# Side-chain swaps in a minibinder against a YybH family protein

The binder covers a largely hydrophobic patch of strands and loops, bordered by arginines, on a YybH family protein from unclassified Paraflavitalea.

Target sequence: MLDTKKLEQAFGQGARSRKAEAAHRGFAGAVAALETFYYAFNNRDIDAMHDVWDEVDQIQLNNPVGGIIRGREEVMALYTRIFYGHARVWVELSDIFYYASEEMVVFAGTEHGAFTREGITIPLKIRTTRLFTYRDHHPHQWVQVHHHGSIDDADVLQRYQAAVL

The 68-residue, three-helix starting binder: NRARLNANGQPPTDENYEEAREGLIEFFENASGMSEEEKQQAIDELQDLFDEYGIDGLDDFIDIMEAL

Folding the sequences together gives this model.
């Protein structure tokens, strides 16, 4: 019915690269781009991560610890530090709802996963939104332009940190 | 490694790192999507991370949180 807004798939450590499929116009191509992001992140594939994000200066990443990172240079520097650092991380997006037009799809759901450094493992759970647009010039493909991750009380955390200063 | 800067434009002090550690604990305490058991596990492991790796562990964890 009207509620074709739920995606039954989840994308985590089993995600595969679907770059060729992400070139296709339409919703299935956007889903392929979303899966390719989780492939790139969970396999620490910096080249794939580079290709998943749009090439414009206006890309933006809003993280759950209060930061906003804008621009391709800063976003890719962050992924480089993580992928080549001492720690490991995996995430899976599930409980996914989407809002789709011909040229833009928003995916929103829950990311769970784990941070690991040696024998230390910290569970992660983040409410996550990812925005993809179809780049209608060569190379034609769905690309991510915006990401927002949050916890339920991010504003409370920011106010609390500010008060402690 | 990239040097983080505090509000005064200087390398973070030990106090700045302690404040960040306390903020991350509060972050997990307020994570309503986690069960109380999951929250306590996350806080305990975060404390172990700081105890074993200090500033290096904190920087690793914050880098990952910034990408989520």
């Amino acid at each position: 019915m009207l509620d074709t807004k739920k995606l039954e798939q989840a994308f985590g450590q089993g995600a595969r690269s679907r770059k060729a499929e992400a070139a296709h116009r339409g919703f299935a191509g956007a889903v392929a781009a979303l899966e390719t992001f989780y492939y790139a992140f969970n396999n620490r594939d910096i080249d794939a991560m580079h290709d998943v994000w749009d090439e414009v200066d206006q890309i933006q990443l809003n993280n759950p610890v209060g930061g906003i990172i804008r621009g391709r240079e800063e976003v890719m520097a962050l992924y480089t530090r993580i992928f080549y650092g001492h720690a490991r991380v995996w995430v899976e997006l599930s409980d996914i709802f989407y809002y789709a037009s011909e040229e833009m799809v928003v995916f929103a759901g829950t990311e769970h996963g784990a941070f690991t450094r040696e024998g230390i493992t910290i569970p992660l759970k983040i409410r996550t939104t990812r925005l993809f647009t179809y780049r209608d010039h060569h190379p034609h493909q769905w690309v991510q332009v915006h990401h927002h991750g949050s916890i339920d009380d991010a504003d409370v955390l920011q106010r609390y940190q500010a008060a402690v200063l | 490694n990239r040097a983080r800067l505090n509000a005064n434009g200087q390398p973070p002090t030990d106090e700045n790192y302690e404040e960040a550690r306390e903020g991350l604990i509060e972050f997990f305490e307020n994570a309503s999507g986690m069960s109380e058991e999951e929250k306590q596990q996350a806080i305990d492991e975060l404390q172990d991370l700081f105890d074993e790796y200090g500033i290096d562990g904190l920087d690793d964890f914050i880098d990952i949180m910034e990408a989520l």

All structures here, and all verdicts on whether a swap helps, harms or preserves binding, are computed rather than measured. Each mutant is built on and compared with the baseline, the best design so far. Residues are the binder's unless assigned to the target.

## Glu66 to Met

What happens when helix 3 trades this charge for a nonpolar side chain?

Result: The swap is predicted to be neutral and is not kept. Methionine still packs against target Asn63 and Leu78 but loses the salt bridge to target Arg81, which therefore seems dispensable here.

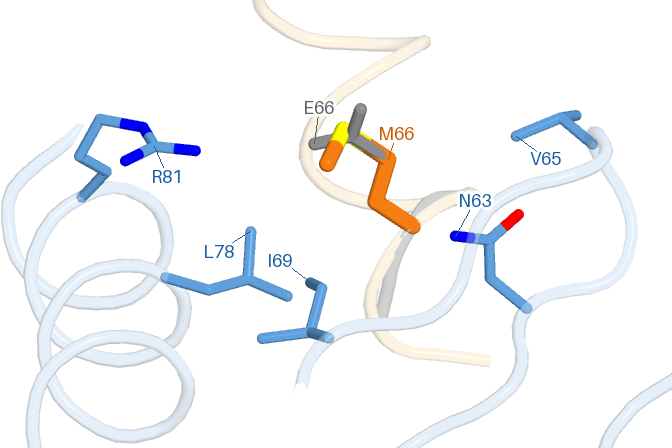
Glu66 to Met near target Asn63, Leu78 and Arg81, with the old side chain gray, the new one orange and target residues blue. In every panel, a dashed line is a polar contact in that particular model; the text goes by what most predictions agree on, which may be fewer bonds.

## Asn16 to Gln, Phe28 to Arg, Phe61 to Tyr, Leu68 to Phe

How does rearranging the aromatic side chains play out?

Result: The mutant comes out behind in the prediction and is dropped. Phe68 reaches additional target residues, including Phe41 and Val91, while Arg28 and Tyr61 hydrogen-bond to the target backbone. However, position 28 leaves target Ile122, the binder shifts, and Ser32 and Gly33 lose hydrogen bonds. No single swap can be blamed.

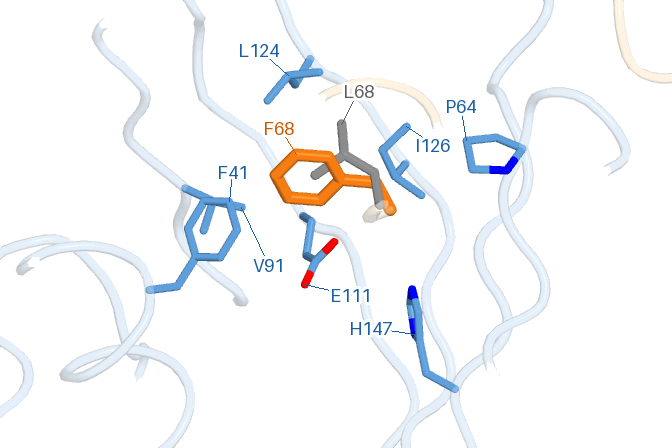
Leu68 to Phe among target Phe41, Pro64, Val91 and His147.

## Ile64 to Val

Does one carbon fewer matter in helix 3?

Result: This mutant is expected to be a stronger binder and becomes the baseline. Both side chains touch target Ile82, Val89 and Phe115, so those contacts do not explain the gain. Valine may let the binder settle better, since Ser32, Glu45 and Asp63 add contacts.

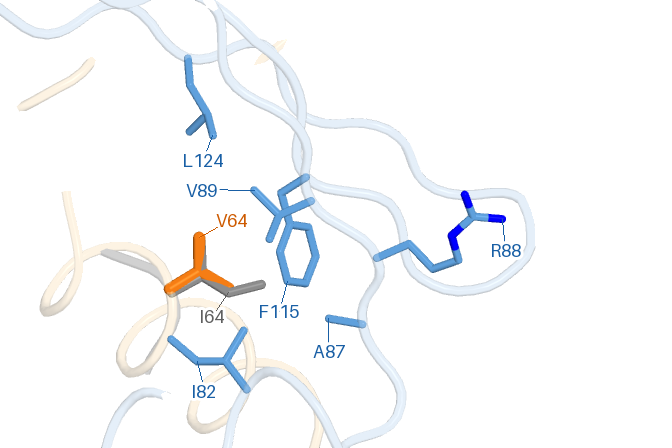
Ile64 to Val beside target Ile82, Val89 and Phe115.

## Phe27 to Asn

Can a small amide replace a ring in helix 1?

Result: By the model, the mutant is less likely to bind, so Phe27 stays. The ring rests on target Pro64 and Ile151, whereas asparagine keeps only the latter, probably covering less hydrophobic surface.

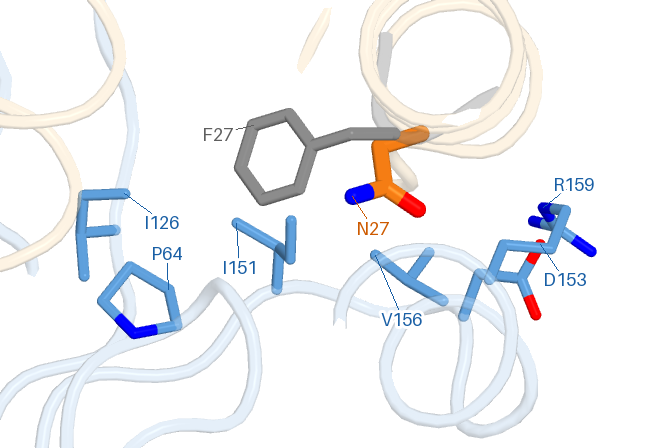
Phe27 to Asn near target Pro64 and Ile151.

## Glu38 to Phe

What does a new ring in helix 2 do?

Result: It is predicted to be damaging and is discarded. Glutamate only grazes target Pro123, while phenylalanine lies along target Pro123, Leu124 and Lys125. But Phe28, Met34 and Glu45 lose contacts with the same strand, suggesting that the ring displaces existing packing.

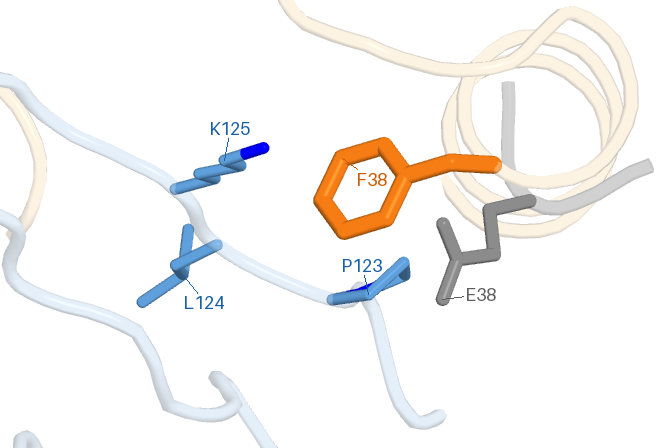
Glu38 to Phe beside target Pro123, Leu124 and Lys125.

## Tyr17 to Arg, Phe28 to Met, Lys39 to Arg, Glu66 to Met

How do two arginines and two methionines fare together?

Result: They come out ahead in the prediction, and all four enter the baseline. Positions 17 and 39 previously had no stable contact. Now Arg17 hydrogen-bonds to the backbone of target Glu118 and lies against target Gly119 and Ile120, while Arg39 meets target Gly66. Met28 keeps target Ile122 and adds target Ile151. The binder shifts, bringing Arg21 and Leu24 onto target Ile122. Met66 was neutral alone, and the credit cannot be assigned to one swap.

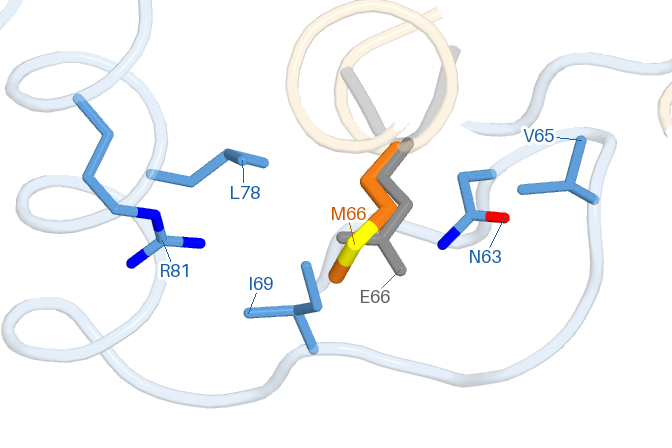
Glu66 to Met near target Asn63, Leu78 and Arg81.

## Arg17 to His, Phe27 to Tyr, Ala31 to Leu, Val64 to Ala

What follows from altering helix 1 while trimming position 64?

Result: A much weaker binder is expected, and the baseline stands. His17 loses the target loop that arginine held, Tyr27 and Leu31 leave target Val65, and the binder moves. Ala64 retains target Phe115 but not target Ile82 or Val89. Alanine may be too small, though its effect is not isolated.

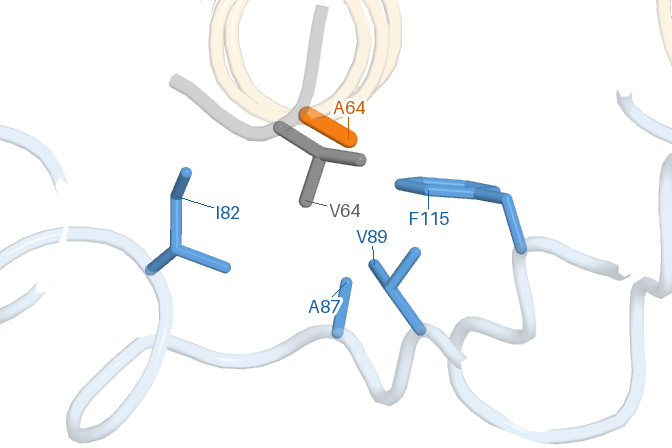
Val64 to Ala beside target Ile82, Val89 and Phe115.

## Leu24 to Met, Glu29 to His, Asp60 to Val, Ala67 to Phe

How does a less acidic, more hydrophobic binder compare?

Result: It is far less likely to bind, by the model, and is rejected. It cannot be placed reliably, so its contacts are unknown. Valine cannot reproduce Asp60's salt bridge to target Arg117, and phenylalanine might crowd the spot where Ala67 meets target Leu78, but neither cause is established.

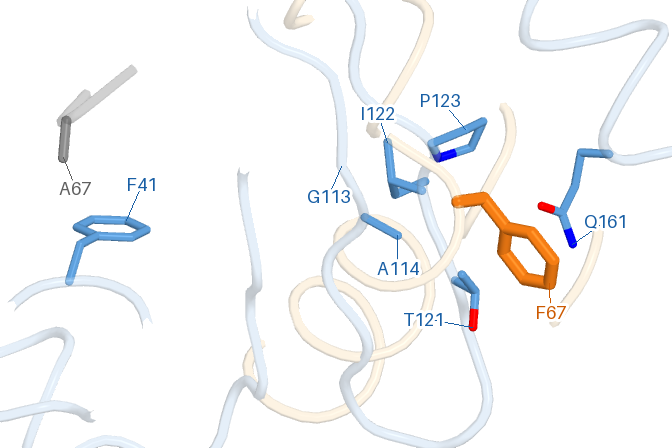
Ala67 to Phe, with the mutant overlaid on the earlier design's pose and target Phe41, Ile122 and Pro123 drawn.

## Ile25 to Leu, Phe27 to Gln, Glu29 to Arg, Met66 to Glu

What if Glu66 returns alongside three swaps in helix 1?

Result: The combination is predicted to be severely deleterious and is set aside. No dependable binding arrangement emerges to explain why. Position 66 mattered little alone, so disturbing Ile25 on target Ile122 or Phe27 on target Val65 is a plausible cause.

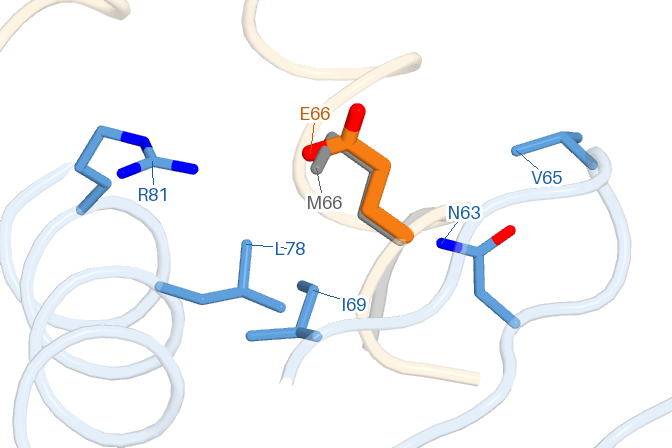
Met66 to Glu with target Asn63, Leu78 and Arg81.

## Asn1 to Ser, Glu15 to Ala, Arg17 to Tyr, Asp59 to Glu

What comes of restoring Tyr17 with three swaps outside the interface?

Result: This mutant is expected to bind more weakly and is not adopted. Tyrosine loses arginine's hold on the loop at target Glu118, the binder shifts, and Arg21 and Leu24 leave target Ile122. Position 17 is the likeliest cause, being the only one of the four that touched the target.

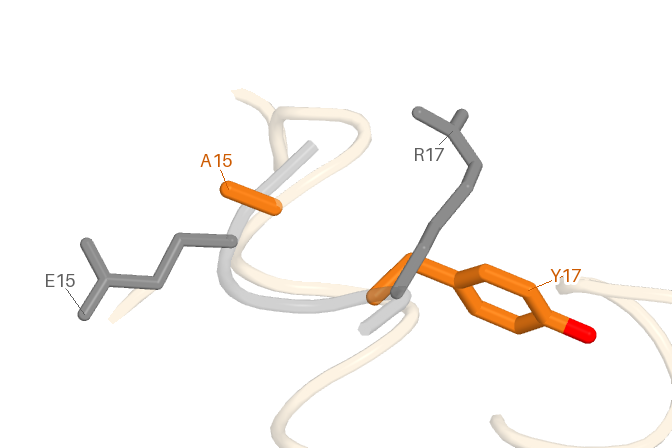
Arg17 to Tyr and Glu15 to Ala, with the old binder overlaid on the new pose and no target residue close enough to draw.

## Arg2 to Glu

Does reversing a charge near the N-terminus matter?

Result: The prediction is essentially unchanged, and Arg2 remains. Neither side chain makes a lasting contact with the target.

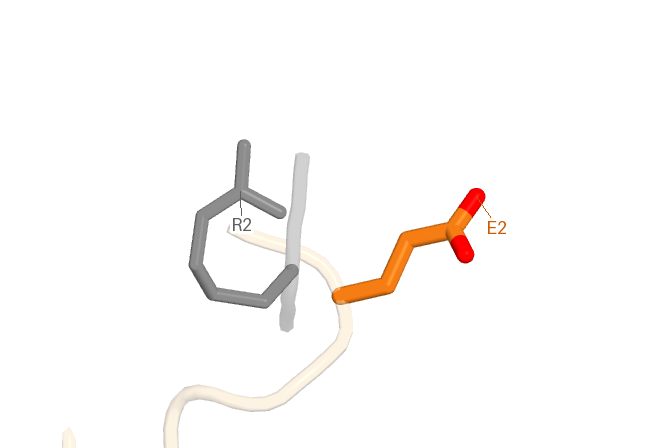
Arg2 to Glu, with no target residue near enough to show.

## Glu29 to Asn

What does a shorter, uncharged side chain do here?

Result: The swap is predicted to be tolerated but is not carried forward. Glutamate skims target Asp155 and asparagine skims target Ile151 and Ala154, so neither appears to contribute much.

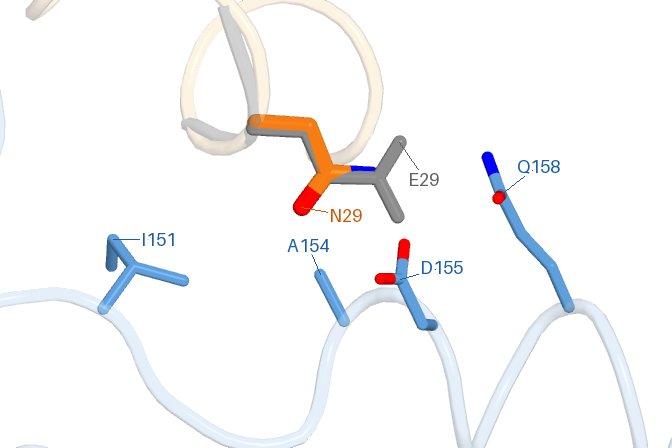
Glu29 to Asn near target Ile151, Ala154 and Asp155.

## Leu24 to Asn

Can a polar residue of similar size stand in for this helix 1 leucine?

Result: The mutant falls far behind in the prediction, so Leu24 stays. Leucine packs against target Ile122, while asparagine finds no steady partner. The binder shifts and Arg17 and Arg21 lose contacts, suggesting that this nonpolar contact positions the helix.

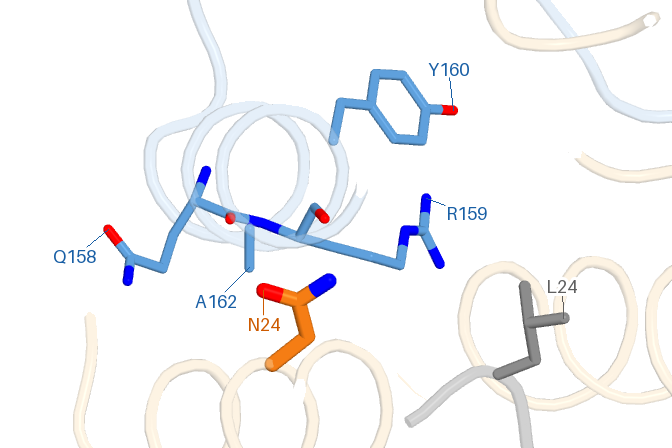
Leu24 to Asn, with the old binder overlaid on the new pose and target Gln158, Arg159 and Tyr160 drawn.

## Leu24 to Arg

What about a long, charged residue at the same position?

Result: Arginine comes out level in the prediction, leaving the baseline unchanged. It preserves the contact with target Ile122, although Arg17 and Ile25 lose some of theirs. Its hydrocarbon stem probably supplies packing that asparagine cannot.

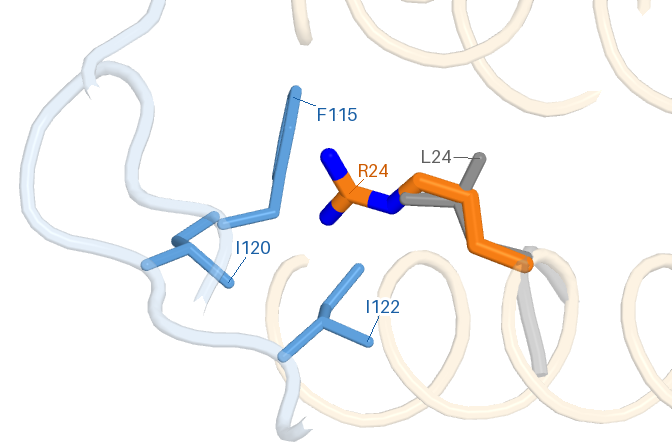
Leu24 to Arg beside target Phe115, Ile120 and Ile122.

## Ser32 to Glu

How does an added acid late in helix 1 fare?

Result: By the model, binding is about as likely as before, and Ser32 is retained. Both residues merely brush the target loop from Pro64 to Gly66.

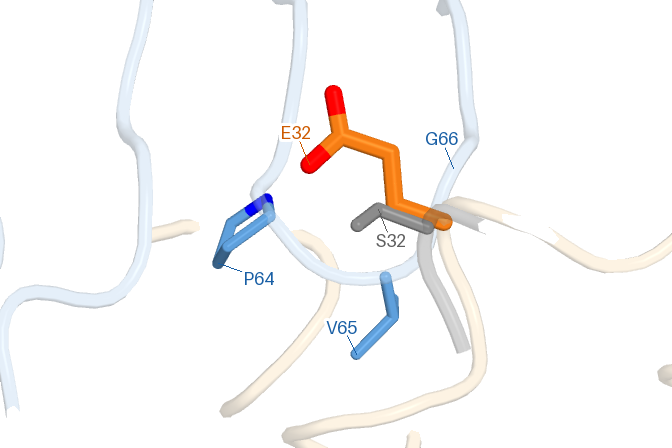
Ser32 to Glu near target Pro64, Val65 and Gly66.

## Ala31 to Met

What happens when the neighbouring alanine grows?

Result: The swap is predicted to be deleterious and is not kept. Alanine touches target Val65, and methionine adds target Pro64 and Ile151. These contacts do not explain the setback.

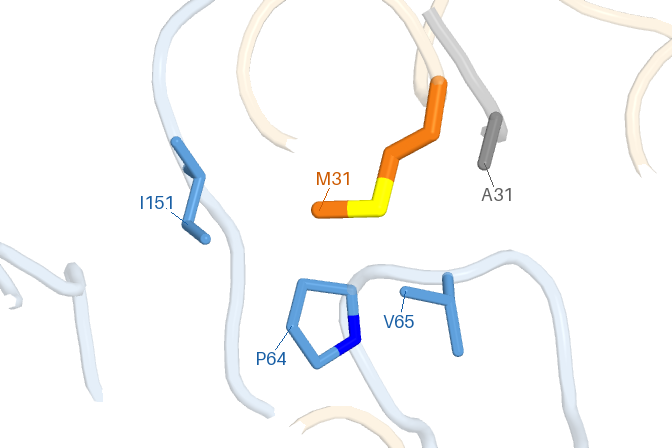
Ala31 to Met beside target Pro64, Val65 and Ile151.

## What this target wants from a binder

The best design combines Ile64 to Val with Tyr17 to Arg, Phe28 to Met, Lys39 to Arg and Glu66 to Met. It comes out far ahead of the start in the prediction, with a confidently modelled interface.

Final sequence: NRARLNANGQPPTDENREEAREGLIEFMENASGMSEEERQQAIDELQDLFDEYGIDGLDDFIDVMMAL

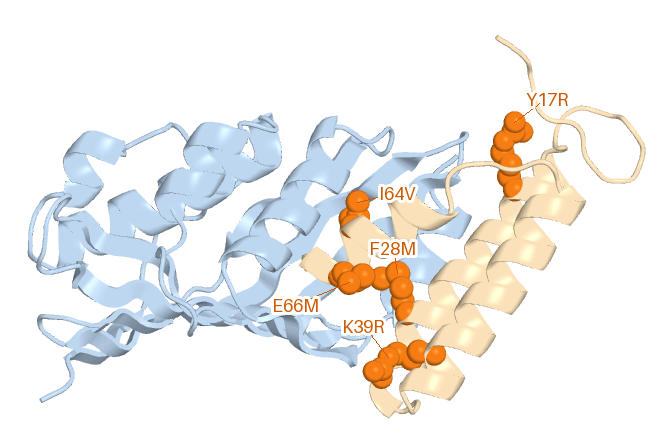
The final complex, with the target pale blue, the binder pale orange and side chains that differ from the start as orange spheres.

In helix 1, the predictions favor nonpolar packing on target Ile120 and Ile122, supplied by Arg21, Leu24, Ile25 and Met28. Position 24 appears to need a substantial hydrocarbon portion, from leucine or arginine. They also favor Phe27 and a small Ala31 against target Val65 and, on evidence from combined swaps only, Arg17 at the loop around target Glu118.

In helix 3, valine is preferred at position 64, against target Ile82, Val89 and Phe115. The modelled interface also includes hydrophobic packing by Phe61 and the terminal Leu68, and salt bridges from Asp56 and Asp60 to target Arg117 and from Asp63 to target Arg81, though none of these is tested alone.

Positions 2, 29, 32 and 66 tolerate the single swaps tried. The predictions disfavor short polar residues at 24 and 27 and bulky nonpolar ones at 31 and 38, even when the larger side chain touches more of the target.